User: The target is Phage tail fibre protein N-terminal domain-containing protein, from Bacillota.

Target sequence: MNENSVITKTRRRKLCMAASDPEKPLAVITHVAFGNGGVNGSGEPLVPLETQTALNSELARYEVESVTYPAETTARYAVTIPKDALVGEEISEAALVDSDGDVVAIKTMYPKKKDEDVSFTFEFDDEF

Starting antibody Fv, with heavy (HC) and light (LC) chains each numbered sequentially: VH: QITLKESGPTLVKPTQTLTLTCTVSGFSLTSYGVHWIRQPPGKALEWLGVIWLDDNTAYNAAFMSRLTITKDNSKNQVVLTMNNMDPVDTATYYCARINPVTSALDYWGQGTLVTVSS VL: DIQMTQSPSSLSASVGDRVTITCKASQDIRNYLAWYQQKPGKAPKLLIYDASSRYTGVPDRFSGSGYGTDFTFTISSLQPEDIATYFCQQSLSLRLTFGQGTKLEIK

Here is the predicted structure of the unmutated complex.
Amino acid sequence: MNENSVITKTRRRKLCMAASDPEKPLAVITHVAFGNGGVNGSGEPLVPLETQTALNSELARYEVESVTYPAETTARYAVTIPKDALVGEEISEAALVDSDGDVVAIKTMYPKKKDEDVSFTFEFDDEF
Amino acid sequence: QITLKESGPTLVKPTQTLTLTCTVSGFSLTSYGVHWIRQPPGKALEWLGVIWLDDNTAYNAAFMSRLTITKDNSKNQVVLTMNNMDPVDTATYYCARINPVTSALDYWGQGTLVTVSS
Amino acid sequence: DIQMTQSPSSLSASVGDRVTITCKASQDIRNYLAWYQQKPGKAPKLLIYDASSRYTGVPDRFSGSGYGTDFTFTISSLQPEDIATYFCQQSLSLRLTFGQGTKLEIK
Repeated sequence: MNENSVITKTRRRKLCMAASDPEKPLAVITHVAFGNGGVNGSGEPLVPLETQTALNSELARYEVESVTYPAETTARYAVTIPKDALVGEEISEAALVDSDGDVVAIKTMYPKKKDEDVSFTFEFDDEF
Repeated sequence: QITLKESGPTLVKPTQTLTLTCTVSGFSLTSYGVHWIRQPPGKALEWLGVIWLDDNTAYNAAFMSRLTITKDNSKNQVVLTMNNMDPVDTATYYCARINPVTSALDYWGQGTLVTVSS
Repeated sequence: DIQMTQSPSSLSASVGDRVTITCKASQDIRNYLAWYQQKPGKAPKLLIYDASSRYTGVPDRFSGSGYGTDFTFTISSLQPEDIATYFCQQSLSLRLTFGQGTKLEIK
């Protein structure tokens, strides 16, 4: 886990409750959100803050299509941005969103422009 | 000595395309991003867009459909192209360098007033 | 986009007065805030970056403070040459936004 990703305080609280309270099960991850607010004015990726509850500038959310497990404690969530979605947008941040609508993990990255007529499969690795 | 200078037409007719060139000296366009900002007479500064590093760009959503920023690193030039000009686009146009350490616009061009007359 | 709301929009003060201008961001911008001075017909000049750091050559009477959403710019003892419009600007985002400006005049 590099400095361009974070598990949110909201998630840490929910993990604590799910482990200790049988009436508060952990919500499953249902979406990946994408935004163009992941870099500062100089174009450098921001270090996400664990206190964040949202992306800096969310553009869209997509339902998780599949989950795979590339390592014992790593879940890989896959989503596809369709050909005609987000065309011309500079994607620089992504988040995992659970079934309660809470942002639970955030990544930032150097911007990548979404080209027209190209679908883009994005994989978000959630490491424990 | 770090400088930026805007050049291009000062008068444009409605519907025409504006092309402005920002010529830079004293720094490399491969190391610093350049923003375009405009200021209508008597009004606030309005961000238009930026180009940095590997020709990555971002634009103000209000102008995204008619605005293009390109650069030529070997000529030290950043070019703003704005289609379908309207009298409300009358403004002084600036290019400015963003400093990656301070995240601030530390050097500005002198600006060029572009008048769009009907 | 991150909205920057600056107040007051205009201000009159006497030479020697302490002048305070505020800027509020619509979301947390950490310390990614700059202040600029603009005299008529001229490009803005950078005064303050990182919310509180003075740019090279800027007199000590200019200062800034704040973190998150609420920011303050202060001129400790107003001088005649300080007549200008002052702007805040956030750079948390590539999509820079500016306050609407504060026009400062001498009484």

Expert: All structures and binding effects here are predicted, not measured.

User: What happens in round 1, with HC S103->Y + LC S91->T + LC L94->Y?

Expert: HC S103 grazes target N40 and S42, LC S91 shares a backbone hydrogen bond with target G41, and LC L94 rests against target V39, G41 and G43. The calculation disfavors the variant, so the start remains the reference. No reliable pose emerges to explain why.

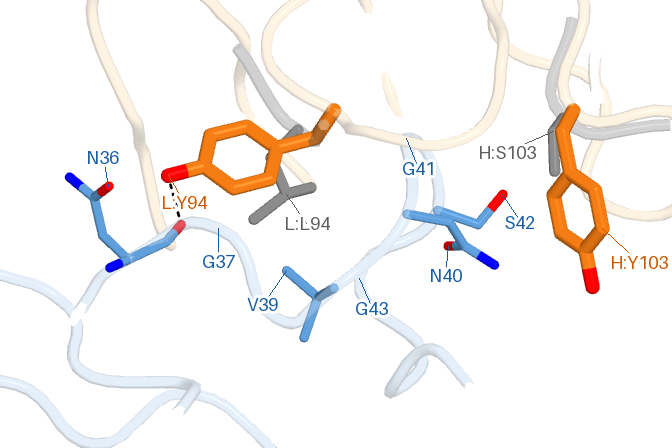
LC L94->Y + HC S103->Y near target V39 to G43, with old side chains gray, new ones orange and target residues blue. These views use one predicted model apiece and draw its polar contacts as dashes; the text goes by what most predictions agree on, which may be fewer bonds.

User: What about HC N56->P + HC S103->T + LC Y32->F?

Expert: HC N56 brushes target P111, HC S103 grazes target N40 and S42, and LC Y32 lies against target N40 and L46. By the model, this is less likely to bind than the reference. Its placement is uncertain, though proline might distort CDR-H2.

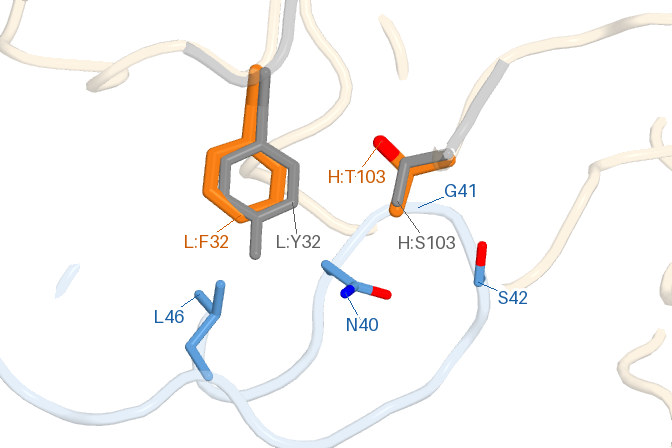
LC Y32->F + HC S103->T, overlaid on the reference pose near target N40, S42 and L46.

User: And LC R30->K + LC S91->G + LC L94->Y?

Expert: LC R30 hydrogen-bonds to the target V47 backbone and leans on target L49, while LC S91 and L94 engage the target's G41 loop. The calculation disfavors the set, without a dependable pose. Glycine may loosen CDR-L3.

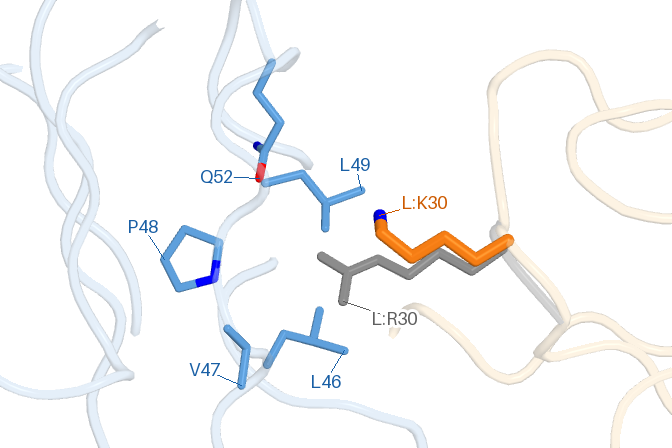
LC R30->K, overlaid on the reference pose near target V47 and L49.

User: How does HC I98->L + HC P100->M + LC L96->K fare?

Expert: HC I98 sits against target G41 and S42, HC P100 skims target S42, and LC L96 skims target G41. Binding is less likely, by the model. The geometry is unresolved, but lysine might bury an unpaired charge.

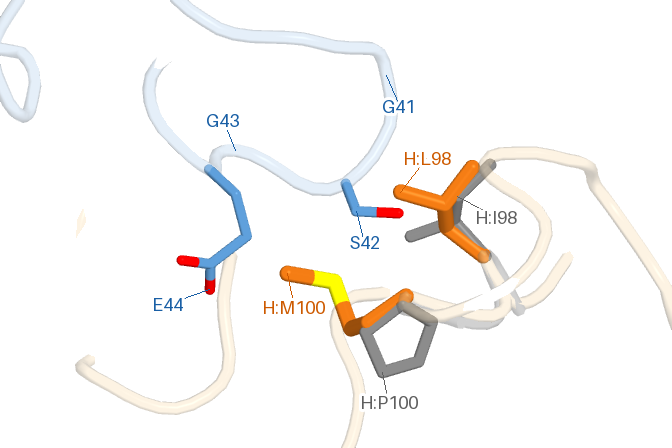
HC P100->M + HC I98->L, overlaid on the reference pose near target G41 to E44.

User: Round 5 is LC R30->I + LC L92->Y + LC L94->D. What follows?

Expert: LC R30 holds target V47 and L49, LC L92 meets target L46, and LC L94 covers target V39, G41 and G43. The calculation disfavors this variant and cannot place it reliably. Isoleucine lacks arginine's hydrogen-bond donors, and aspartate probably suits nonpolar target V39 poorly.

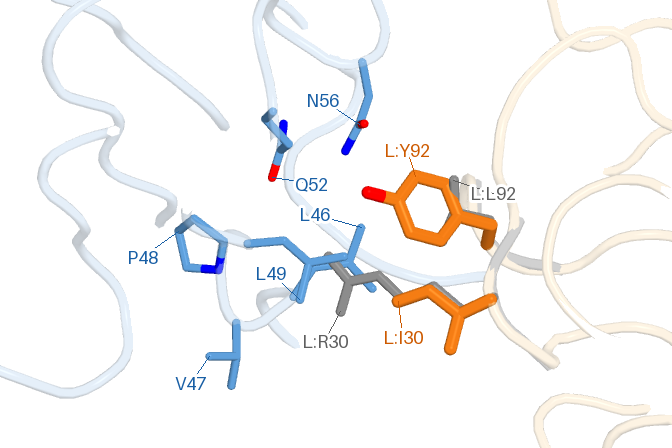
LC R30->I + LC L92->Y, overlaid on the reference pose near target L46, V47 and L49.

User: What about LC R30->F + LC Y32->H + LC L92->I?

Expert: LC R30 bonds to target V47, while LC Y32 and L92 both touch target L46. The model finds binding less likely, with no clear pose. Removing arginine's hydrogen bond could contribute.

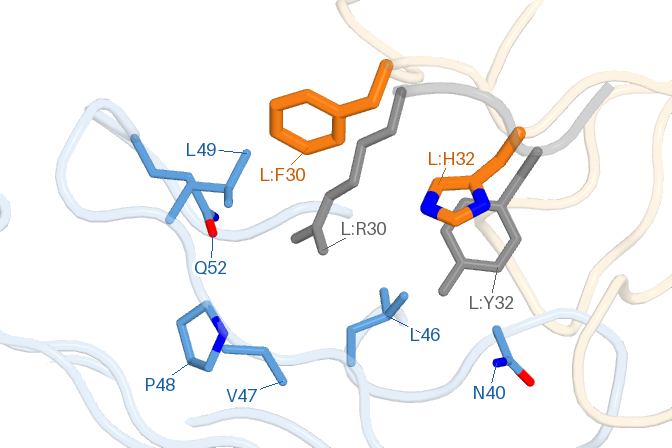
LC R30->F + LC Y32->H, overlaid on the reference pose near target N40, L46 and V47.

User: And HC W52->P + LC Y32->A + LC L94->H?

Expert: HC W52 lies against target G43 and P111, LC Y32 against target N40 and L46, and LC L94 against target V39, G41 and G43. The calculation disfavors this, leaving the start as the reference. The pose is uncertain, but removing both aromatic side chains plausibly costs packing.

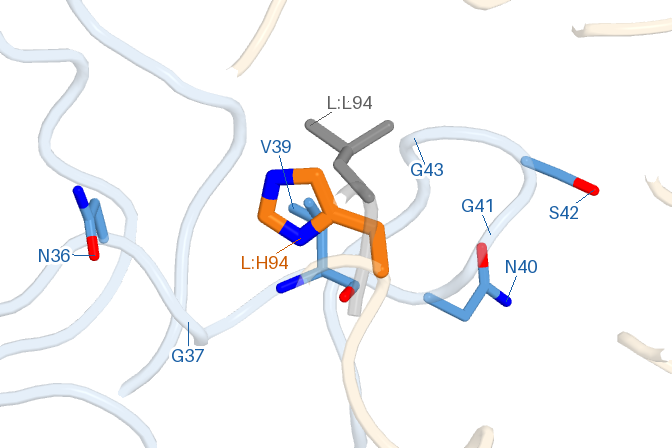
LC L94->H near target V39, G41 and G43.

User: What does HC W52->L + HC P100->K + HC S103->N do?

Expert: HC W52 covers target G43 and P111, HC P100 grazes target S42, and HC S103 grazes target N40 and S42. This variant is far more likely to bind, by the model, and becomes the reference.

HC L52 keeps the contact with target G43, HC K100 reaches target E44, and HC N103 hydrogen-bonds to target N40 and S42. HC N56 also gains a bond to the target P111 backbone. Asparagine's amide probably bridges a gap that serine leaves, and lysine complements the acidic glutamate, though no replacement can take sole credit.

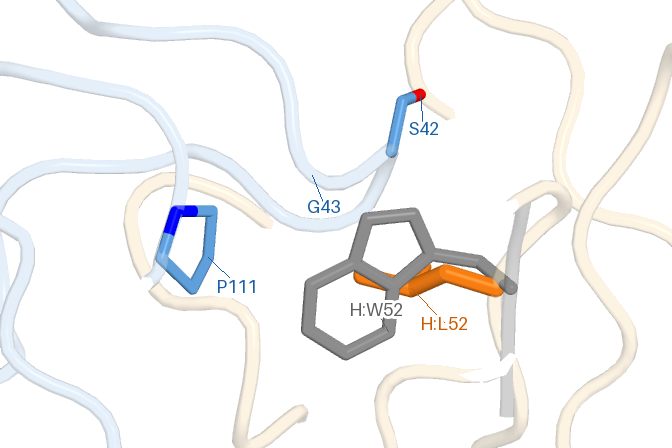
HC W52->L near target S42, G43 and P111.

User: How about HC N56->S + LC L92->I + LC L94->V?

Expert: HC N56 bonds to target P111, LC L92 touches target L46, and LC L94 touches target V39 and G41. The calculation disfavors the set against the round 8 reference. HC S56 has no stable contact, LC I92 retains target L46, and LC V94 retains only target V39. Serine and valine may simply be too short.

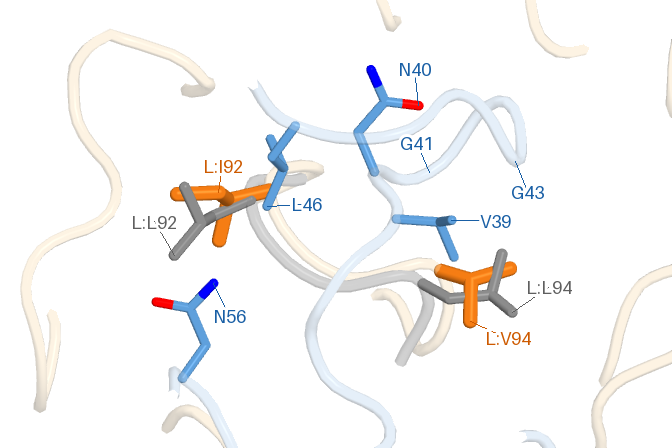
LC L92->I + LC L94->V near target V39, G41 and L46.

User: Round 10 is HC N103->V + LC L92->K + LC S93->D. How does it compare?

Expert: HC N103 bonds to target N40 and S42, LC L92 meets target L46, and LC S93 shares a backbone bond with target G41. The calculation favors this variant, making it the reference.

HC V103 trades its hydrogen bonds for packing against target N40 and G41. LC K92 keeps target L46 and bonds to target N56. LC D93 only skims the target's G41 loop, but LC R95 gains a bond to the target N36 backbone. These gains may outweigh the lost bonds.

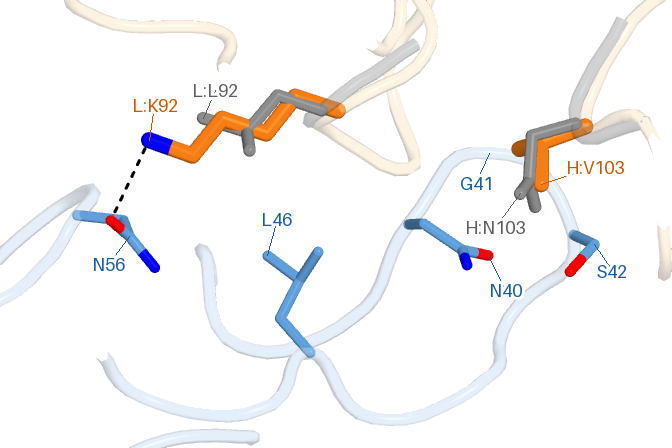
LC L92->K + HC N103->V near target N40, G41, L46 and N56.

User: And LC S91->H + LC D93->S + LC L96->S?

Expert: LC S91 bonds to the backbone of target G41, which LC D93 and L96 touch lightly. By the model, this is far less likely to bind than the round 10 reference. No trustworthy pose results, though histidine might crowd the close backbone approach.

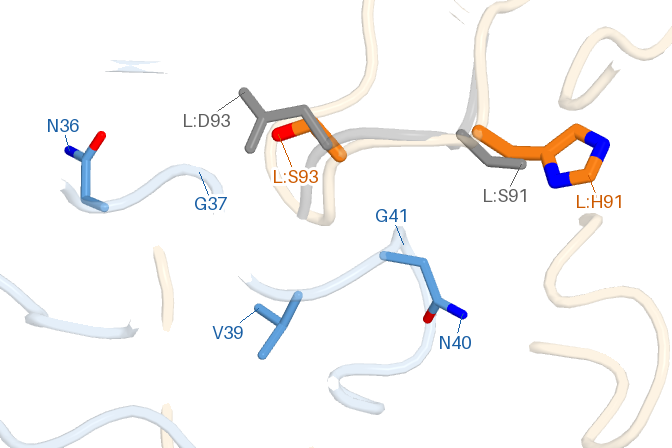
LC D93->S + LC S91->H, overlaid on the reference pose near target N36, V39 and G41.

User: What comes of HC S31->N + HC K100->V + LC Y32->F?

Expert: HC S31 has no stable contact, HC K100 meets target E44, and LC Y32 meets target N40 and L46. The calculation strongly disfavors the set and leaves its pose unresolved. Losing the lysine's charge or the tyrosine's hydroxyl could matter.

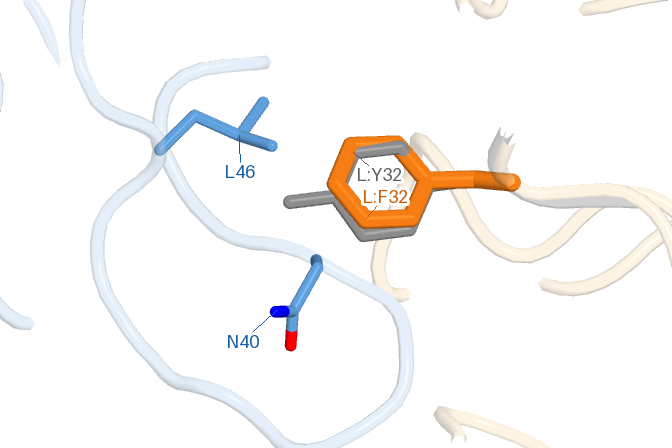
LC Y32->F, overlaid on the reference pose near target N40 and L46.

User: What about HC V101->D + HC V103->N + LC K92->F?

Expert: HC V101 makes no lasting contact, HC V103 rests on target N40 and G41, and LC K92 touches target L46 and bonds to target N56. The model finds binding more likely, so this becomes the reference.

HC N103 restores the bonds to target N40 and S42, LC F92 lies across target L46 and N56, and LC D93 gains a backbone bond with target G41. Aromatic packing and renewed hydrogen bonds probably combine well. HC D101 has no stable partner, so contacts do not explain any part it plays.

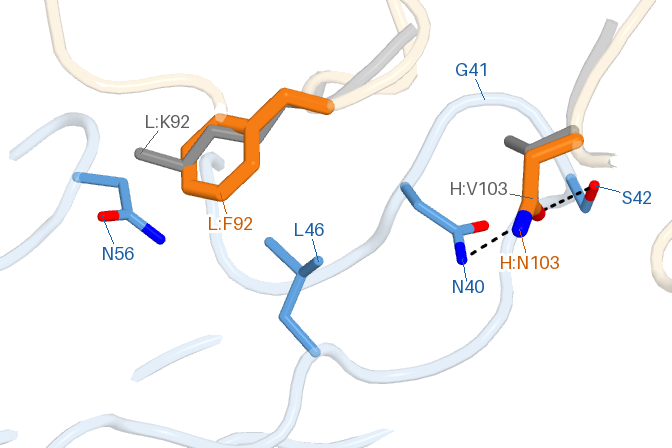
LC K92->F + HC V103->N near target N40, S42, L46 and N56.

User: How does HC G33->Q + LC R30->T + LC D93->S fare?

Expert: HC G33 has no stable contact, LC R30 holds target V47 and L49, and LC D93 bonds to target G41. The calculation strongly disfavors this against the round 13 reference.

HC Q33 bonds to the target S42 backbone and LC S93 keeps the bond to target G41, but LC T30 disengages and the pose shifts. HC L52 leaves target G43, while LC L94 and R95 lose their bonds to target V39 and N36, respectively. Losing the arginine anchor or adding bulk at HC 33 may displace the antibody.

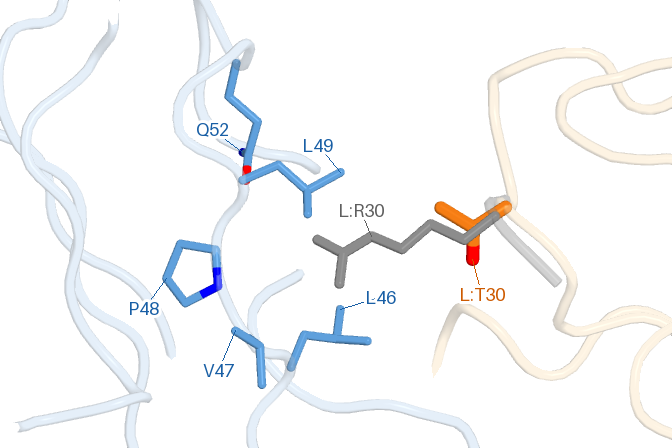
LC R30->T near target V47 and L49.

User: And HC N56->W + HC T57->N + HC K100->N?

Expert: HC N56 now only brushes target E90 and P111, HC T57 grazes target E90, and HC K100 meets target E44. Binding is less likely, by the model, and the reference stands.

HC W56 bonds to target E90 and covers it and target P111, HC N57 still grazes target E90, and HC N100 bonds to target S42 instead of meeting E44. HC L52 loses target G43, and LC D93 its bond to target G41. The new contacts apparently cannot repay those losses.

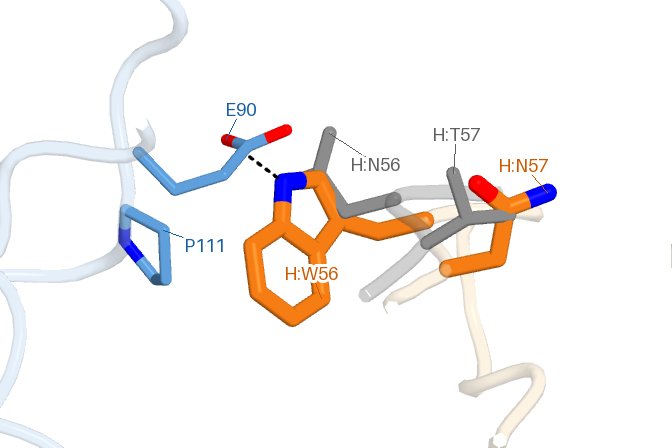
HC N56->W + HC T57->N near target E90 and P111.

User: Which design ranks highest, and what does this target want?

Expert: The round 13 design leads, and is far more likely to bind than the start, by the model. It carries HC W52->L + HC P100->K + HC V101->D + HC S103->N + LC L92->F + LC S93->D.

Its sequence: VH: QITLKESGPTLVKPTQTLTLTCTVSGFSLTSYGVHWIRQPPGKALEWLGVILLDDNTAYNAAFMSRLTITKDNSKNQVVLTMNNMDPVDTATYYCARINKDTNALDYWGQGTLVTVSS VL: DIQMTQSPSSLSASVGDRVTITCKASQDIRNYLAWYQQKPGKAPKLLIYDASSRYTGVPDRFSGSGYGTDFTFTISSLQPEDIATYFCQQSFDLRLTFGQGTKLEIK

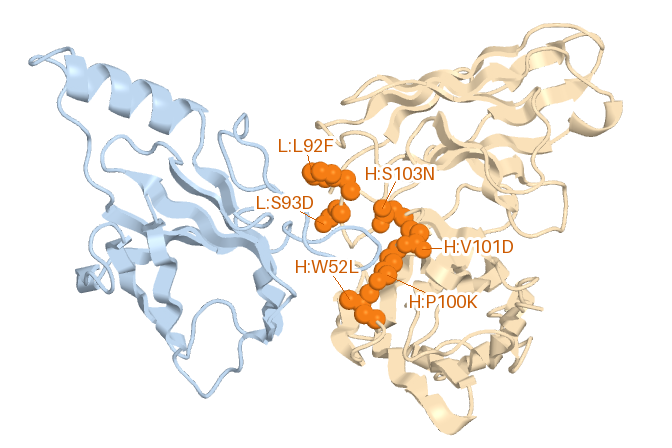
The final complex, with the target pale blue, the binder pale orange and side chains differing from the start as orange spheres.

The predictions favor gripping the target loop from N36 to L49 with both chains. HC H35 and the backbones of LC S91 and D93 hydrogen-bond to target G41, surrounded by aliphatic HC L52, HC I98 and LC L94.

Around that core, they favor an amide at HC 103 for target N40 and S42, lysine at HC 100 beside target E44, aromatics at LC 32 and 92 against target L46, and arginines at LC 30 and 95 for target V47 and N36.

They disfavor sets that replace LC R30, Y32, S91 or L94, or HC K100, or that trade central contacts for peripheral ones. Because replacements always come in groups, each single-position preference remains an inference.